# Side chains at the interface of a minibinder and a polysaccharide deacetylase

The target is a polysaccharide deacetylase family protein from Paenibacillaceae, and the sequence used may represent a single domain.

Target sequence: MAAAAATIYNEVKTEEKLLAFTFDDGPNPEWTPQFLEQFKAYGGKATFYVHGTNMEKYPDIARRIVEEGHELGNHSYSHPHLPELDREGQAAELQRAEQLITAVTGSRPKTFRPPYLAVNDELLDVAGEFGYAVIHGVNLNANDWDMPGISHIVDTTLAVMRSGSILLFHDGFGDRSQSLAAISILLEKAAAQGYRFVTVSELLGLQSKQ

The site is built mostly from target loops. It includes aspartates and histidines (Asp24, Asp25, His75, His79, His81, His170), aromatic rings (Tyr116, Trp145, Phe173), leucines (Leu117, Leu140) and polar side chains such as Glu84, Asn141 and Asn143.

The binder is a helical minibinder of 64 residues, which at the outset has no reliably predicted position on the target.

Starting sequence: MKSPYEIAKEILEKLGEKFTPEFREKVKSIKNALELSKLLEKAKENGYEEAYKELLEIIKKIRI

Structure prediction before any mutation:
Amino acid sequence: MAAAAATIYNEVKTEEKLLAFTFDDGPNPEWTPQFLEQFKAYGGKATFYVHGTNMEKYPDIARRIVEEGHELGNHSYSHPHLPELDREGQAAELQRAEQLITAVTGSRPKTFRPPYLAVNDELLDVAGEFGYAVIHGVNLNANDWDMPGISHIVDTTLAVMRSGSILLFHDGFGDRSQSLAAISILLEKAAAQGYRFVTVSELLGLQSKQ
Amino acid sequence: MKSPYEIAKEILEKLGEKFTPEFREKVKSIKNALELSKLLEKAKENGYEEAYKELLEIIKKIRI
């Protein structure tokens, strides 16, 4: 029997003031530790969608992510545009990254963010066979990777942020100083509004009770 | 005001006749990866192979 195709999530409907902050393309030795320190200050947890290639380079940073209570999610092995690959190629990319994550955490990842957010029906079937939820997000106009200015990142995120939002940022490459500054501001503002910061898997767990 | 997604959708609906220089420039201004991925799939659904290839190159430049 074939597994059901994976579901894509941008958010989870909930009245609880919970947010899932997420960071793509890490681990990164310069930036990832700085994001981890910000979440520690709030007793909060986040989710990091990691490349397999960076997992090979920086397993100690990946271990720190897990030891501090955050989630590691699958972001493919080499960050390809997965819909270009056939089914076997898609599965190989997910499997290699999963193996590296499992070696660090002791358990399989539960969530997957496709490179470029790119999906097709075949990839959703493959992700479903792995048991993954597929994760997008709500603040897709923030474009922190492009360094559009701290105020742009903050304002576009606040404009869409609500209970159960999944928020997409990057820690993994380039100059992340604007992302880091924006996250500091967003955590402060969200905490002042009563939000707690949870992993994507914690947020998704609310849906199983409905 | 039209969102980047609404702009991309309007451009895609015109794509079947031509993939003009004007269309290329408008697509390059869309920085939302999800919006570009949706446009890519519509190009594929309509069999617009040249547009599909150009959009894919744009997408790959956004998040390298």

Every structure and every verdict on binding below comes from computation, not from experiment. Each trial mutates the template, meaning the leading binder at that point, and is compared with it.

## The binder's loops and neighbouring helices

Trial 1 changes Lys31 to Ala and Arg63 to Met, both in binder loops. Neither has known contacts, since the template's placement is uncertain. The variant underperforms in silico. It too lacks a dependable pose, so no interaction explains the cost of removing these positive charges.

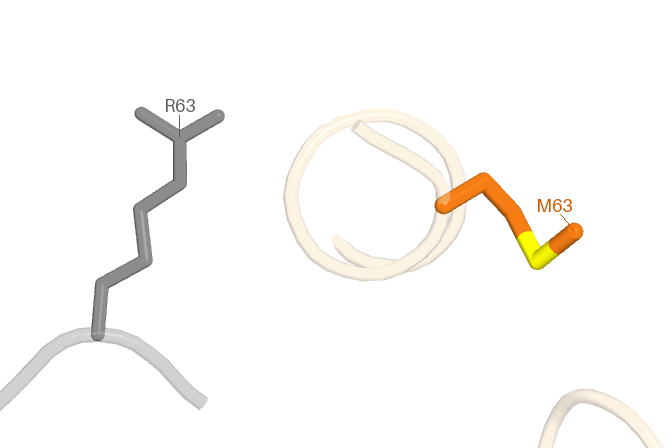
Arg63 to Met, with the old binder laid onto the new pose and no target residue near enough to draw; close-ups show old side chains in gray, new ones in orange and target residues in blue. In every panel, a dashed line is a polar contact in that particular model; some don't hold up in repeat predictions, and the text doesn't count them.

Trial 2 pairs Glu41 to Ala, in helix 3, with Arg63 to Lys, again without known contacts. The predicted effect is neutral. The pose remains unresolved, and the template is kept.

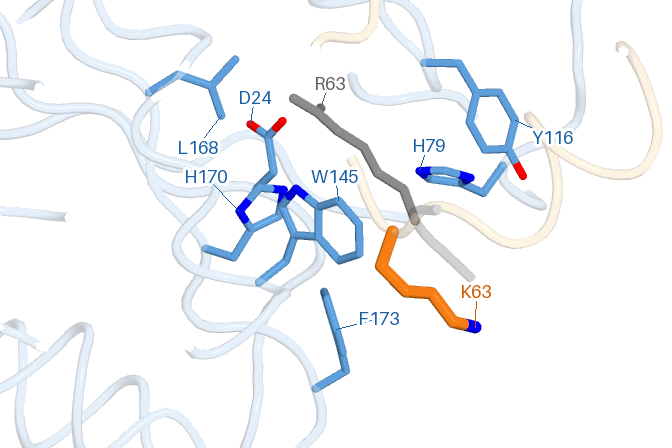
Arg63 to Lys, with target residues including Tyr116, Trp145, His170 and Phe173.

Trial 3 changes loop residue Asn32 to Ser and helix 4 residue Leu56 to His, neither of which has an established partner. Here the predicted effect is negative. With the variant also unplaced, there are no contacts to account for it.

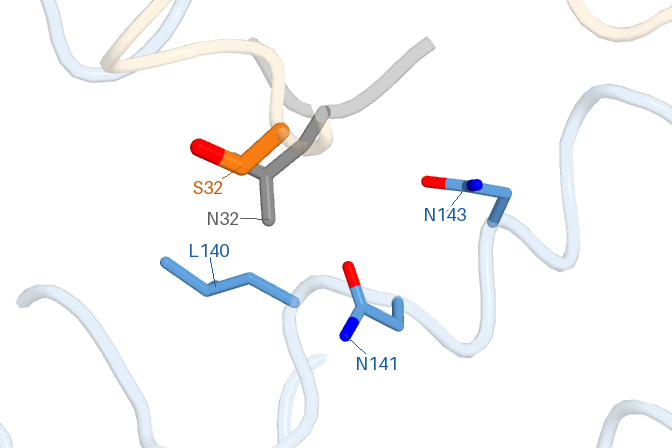
Asn32 to Ser, with target Leu140, Asn141 and Asn143.

Trial 4 puts charges at two nonpolar positions of unknown contact, through Ala33 to Asp in helix 3 and Leu56 to Lys. This pair underperforms in silico and finds no clear pose. Both polar replacements of Leu56 have fared poorly, but each came with a second mutation.

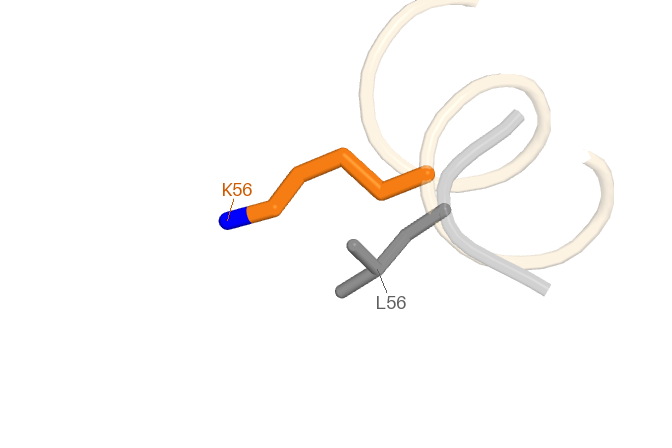
Leu56 to Lys, with the old binder laid onto the new pose and no target residue within drawing range.

Trial 5 changes Ile64 to Val, shortening the binder's last side chain, which has no assigned contacts. The variant outperforms the template in silico. A pose now emerges, with Val64 grazing target Tyr116 and Phe173. The smaller branched side chain may fit more easily among these rings, although such light contact is only a partial explanation. Val64 is carried forward.

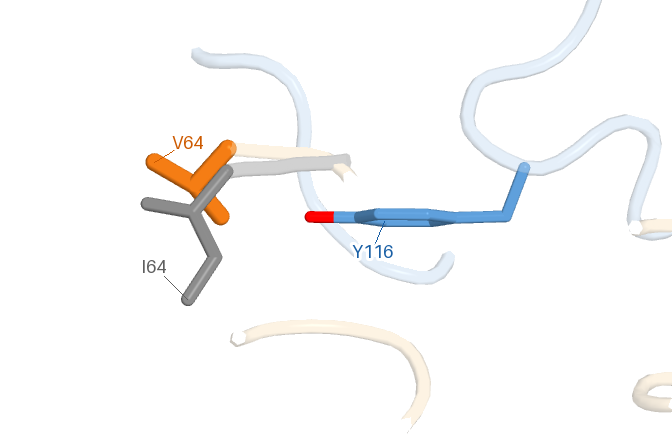
Ile64 to Val, beside target Tyr116.

## Helix 4 and target Tyr116

Trial 6 changes binder Lys60, which rests against target Tyr116, to Ala. The predicted effect is strongly negative, and the binder is no longer placed with confidence. Lysine offers a long hydrocarbon stem that can lie along a ring, plus a charged tip, and alanine's methyl group probably replaces neither.

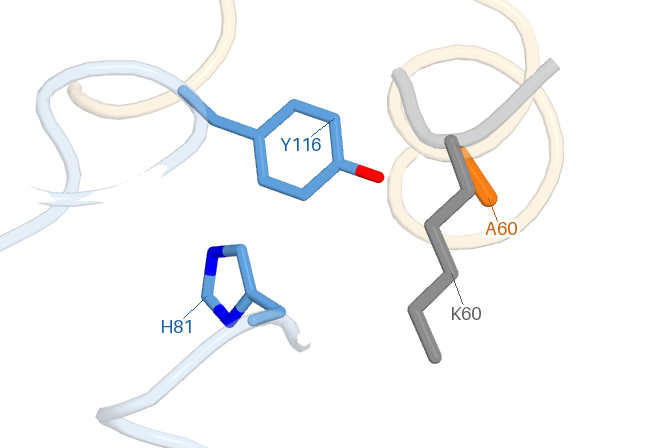
Lys60 to Ala, with target His81 and Tyr116.

Trial 7 combines Ile59 to Pro with Lys60 to Phe, replacing neighbours that both lean on target Tyr116. The variant underperforms by a wide margin in silico and loses its pose. Proline lacks the backbone NH that a helix uses for hydrogen bonding, while phenylalanine has neither lysine's flexibility nor its charge. Either could be responsible.

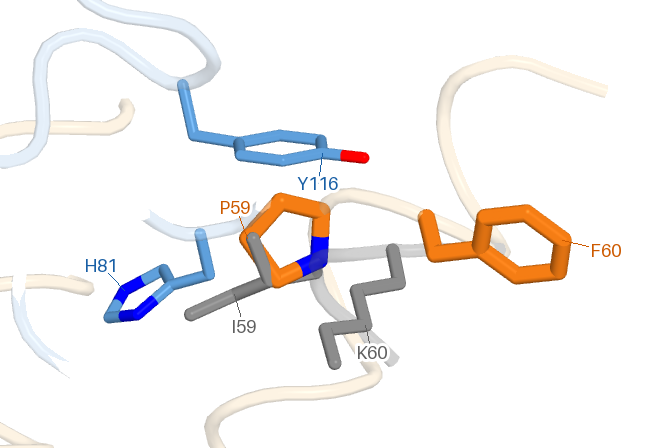
Ile59 to Pro and Lys60 to Phe, laid onto the earlier pose beside target His81 and Tyr116.

## The loop facing target Leu140 and Asn141

Trial 8 changes Asn32 to Lys. In the template, this binder asparagine sits against target Leu140 and hydrogen-bonds to target Asn141. A large negative effect is predicted, with no trustworthy pose remaining. Lysine can donate hydrogen bonds, but its tip probably reaches past the spot that the short amide occupies.

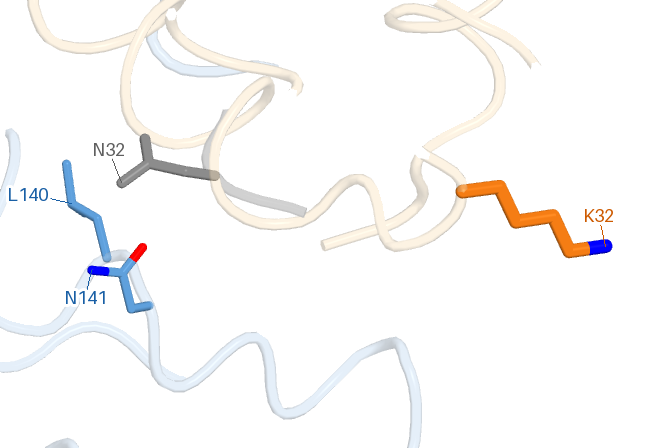
Asn32 to Lys, laid onto the earlier pose with target Leu140 and Asn141.

Trial 9 changes Asn32 to His, at the same contact, together with Arg63 to Gly, whose arginine lies against target Tyr116. In silico, the pair underperforms heavily, and its placement becomes uncertain. The histidine ring may be too bulky for the amide's niche, and glycine removes a side chain while loosening the tail. Their contributions cannot be separated.

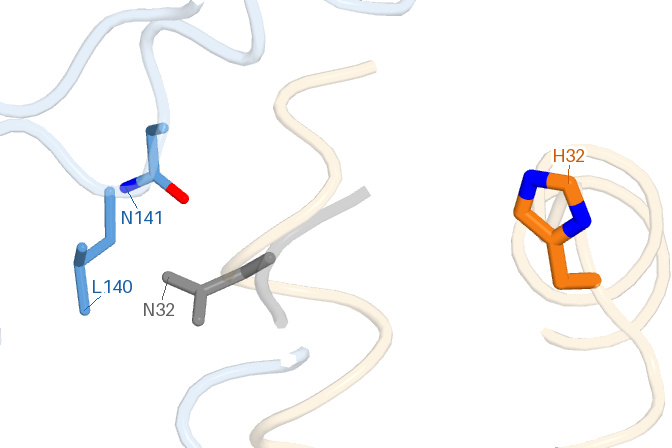
Asn32 to His, laid onto the earlier pose with target Leu140 and Asn141.

Trial 10 changes Asn32 to Met, offering target Leu140 and Asn141 a flexible, nonpolar neighbour. The predicted effect is sharply negative. Again the pose is lost, which suggests that hydrophobic surface near Leu140 cannot substitute for asparagine's compact shape and hydrogen bond.

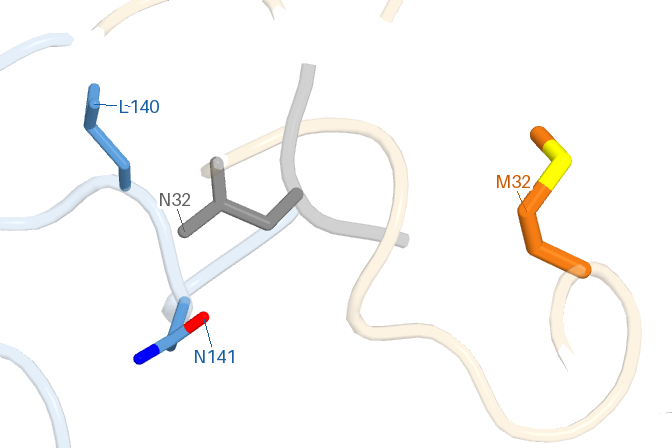
Asn32 to Met, laid onto the earlier pose with target Leu140 and Asn141.

## Helix 3, the tail and helix 1

Trial 11 makes the mutations Leu40 to Val and Arg63 to Pro. Binder Leu40, in helix 3, presses on target His81, and Arg63 on target Tyr116. The variant outperforms the template by a large margin in silico.

Val40 only brushes His81, while Pro63 settles against target Trp145 and Phe173. Elsewhere, binder Ala33 gains contact with target Tyr116, Ser37 with target Ala118, and Val64 with target Trp145. Proline's ring suits aromatic faces and may stiffen the tail, and the shorter valine may let helix 3 sit closer. Neither mutation is tested alone, so the credit belongs to the pair, and both enter the template.

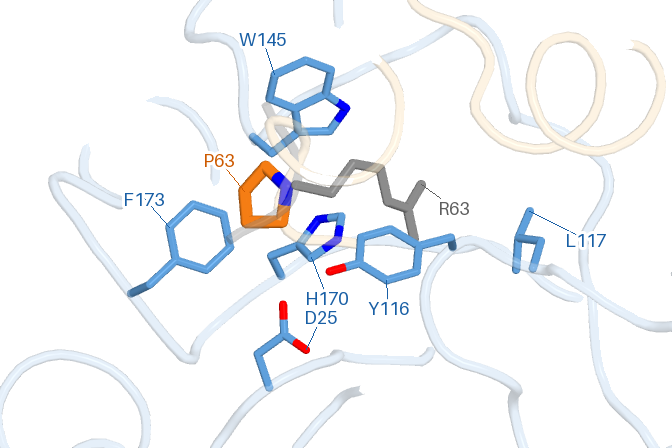
Arg63 to Pro, with target residues including Tyr116, Trp145, His170 and Phe173.

Trial 12 changes Val40 to Ala and Glu41 to Tyr. The valine makes glancing contact with target His81, and the glutamate with target Val119 and Asn120. The predicted effect is large and negative, and the pose is no longer dependable. Alanine may leave helix 3 poorly supported, or tyrosine may crowd the target's edge; the light original contacts do not settle which.

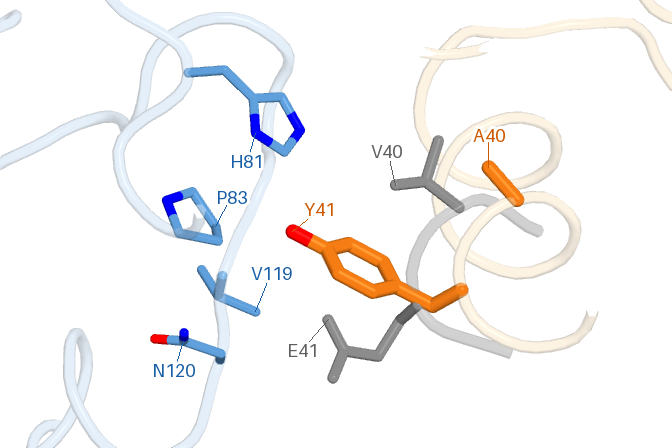
Val40 to Ala and Glu41 to Tyr, with target His81, Pro83, Val119 and Asn120.

Trial 13 changes Leu12 to Val in helix 1, at a position with no persistent target contact. The predicted effect is positive. Val12 also stays clear of the target, but binder Pro4 now meets target Trp145, and binder Tyr5 lies against target Asn143 and hydrogen-bonds to it. Meanwhile, binder Lys31 gives up its contacts with target Trp145 and Asp146, including a salt bridge to the latter. The benefit seems indirect, perhaps a repacking within the binder that shifts helix 1. Val12 joins the template.

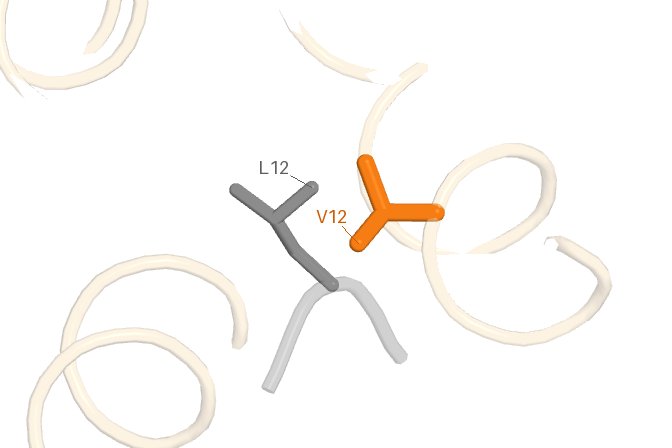
Leu12 to Val, with the old binder laid onto the new pose and no target residue close enough to show.

Trial 14 changes Glu41 to His and Lys44 to Ser in helix 3. Binder Glu41 skims target His81, Pro83, Val119 and Asn120, and Lys44 just reaches Pro83. The variant underperforms severely in silico. Neither new residue holds a lasting contact, and binder Tyr5 and Lys60 lose their packing against target Trp145 and His81, respectively. These wider losses suggest that the binder shifts, possibly because the two charged residues help to steady helix 3.

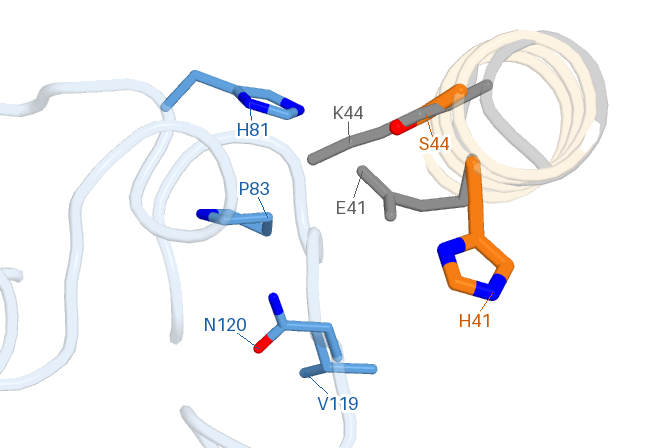
Glu41 to His and Lys44 to Ser, with target His81, Pro83, Val119 and Asn120.

## The surfaces around target Leu140 and Tyr116

Trial 15 changes Asn32 to Leu. In the current template, the asparagine still touches target Leu140 and hydrogen-bonds to target Asn141. A strongly negative effect is predicted, and no reliable pose survives. Leucine is close to asparagine in shape but cannot form side-chain hydrogen bonds. Taken with the lysine and methionine results, this suggests a need for both short reach and polarity.

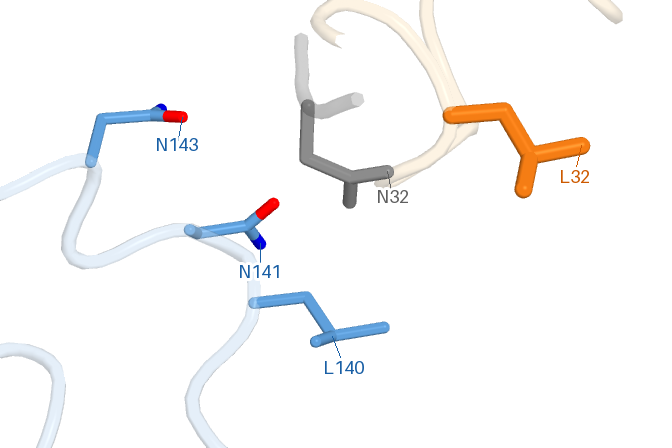
Asn32 to Leu, laid onto the earlier pose with target Leu140, Asn141 and Asn143.

Trial 16 combines Leu34 to Glu with Val64 to Ser. Binder Leu34, in helix 3, nestles against target Leu117, His136 and Leu140. Val64 sits among target Tyr116, Trp145 and His170, while its backbone hydrogen-bonds to target His75, His79 and the backbone of Tyr116. The pair underperforms greatly in silico.

Glu34 keeps contact with His136 and Leu140 and adds a hydrogen bond to His136, but leaves Leu117. Ser64 only grazes target Asp25, His79, Tyr116 and His170, and the backbone hydrogen bonds disappear. Binder Pro4 also parts from target Trp145, and Tyr5 from target Asn143. The new hydrogen bond probably cannot repay placing polar groups in two largely nonpolar settings, although neither mutation is isolated.

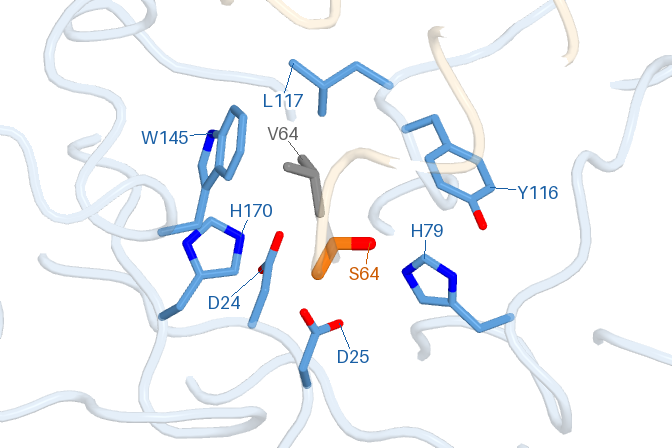
Val64 to Ser, with target residues including Asp25, His79, Tyr116, Trp145 and His170.

## Helix 4 along target His81, Glu84 and Tyr116

Trial 17 changes Leu56 to Val and Ile59 to Val. Binder Leu56 lies against target His81 and Glu84, and Ile59 against target Tyr116. The variant performs on a par with the template in silico. Val56 keeps Glu84 but loses His81, and Val59 still reaches Tyr116. Smaller nonpolar residues appear adequate here, but the template is retained.

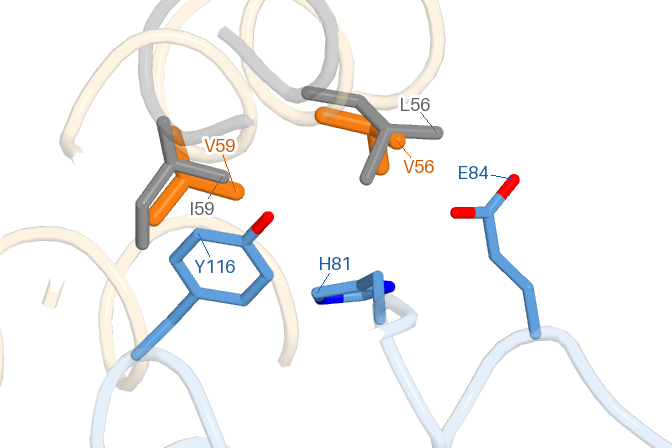
Leu56 to Val and Ile59 to Val, with target His81, Glu84 and Tyr116.

Trial 18 makes Ile59 to Val alone, at the same contact with target Tyr116. The predicted effect is negligible. Val59 preserves that contact and binder Lys60 also comes to rest on the ring, so isoleucine's extra carbon seems dispensable. The template is unchanged.

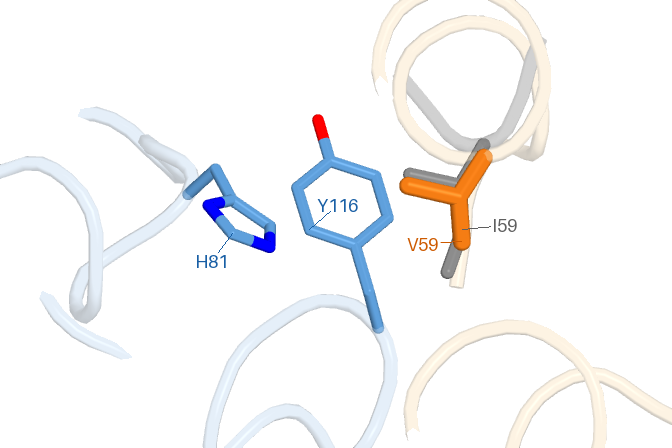
Ile59 to Val, with target His81 and Tyr116.

## What the target asks of a binder

The best design overall is that of trial 13, carrying Leu12 to Val, Leu40 to Val, Arg63 to Pro and Ile64 to Val. It far outperforms the starting design in silico, and its interface is predicted with confidence.

Final sequence: MKSPYEIAKEIVEKLGEKFTPEFREKVKSIKNALELSKLVEKAKENGYEEAYKELLEIIKKIPV

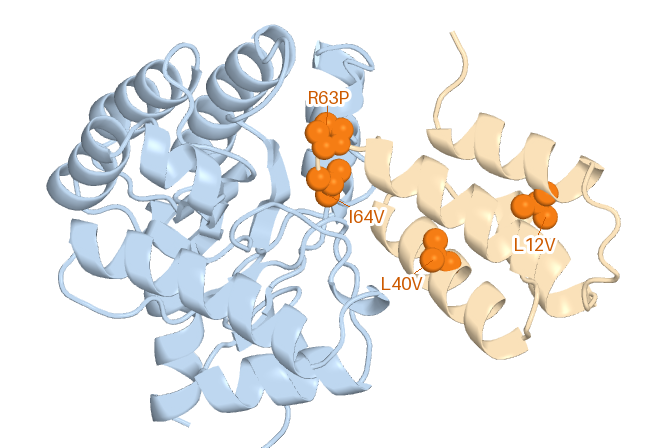
The final complex, with the target in pale blue, the binder in pale orange and the side chains that differ from the start as orange spheres.

The predictions favor a compact, nonpolar tail among the target's aromatic rings. Binder Ile62 and Pro63 cover target Trp145, with Pro63 also meeting Phe173. Val64 fits among target Tyr116, Trp145 and His170 and presents its backbone to His75, His79 and Tyr116.

Along the target's Leu140 loop, they favor a short amide at binder position 32, hydrogen-bonded to target Asn141, and a hydrophobic residue at 34 against target Leu117, His136 and Leu140. Binder Lys31 and Tyr5 add hydrogen bonds to target Asn143, Pro4 and Tyr5 touch target Trp145, and Ser37 hydrogen-bonds to the backbone of target Tyr116.

On helix 4, the modelled preference is for lysine at 60, which in the final design lies against target His81 and forms a salt bridge with target Glu84. Positions 56 and 59 tolerate valine in place of their larger aliphatic residues. Valine is also favored at 12, away from the target, and at 40 in combination with Pro63.

The clearest predicted liabilities are long or nonpolar replacements of binder Asn32 and truncation of Lys60. Paired mutations also argue, less specifically, against polar residues at 34 and 64, proline within helix 4, and bulky rings at 41.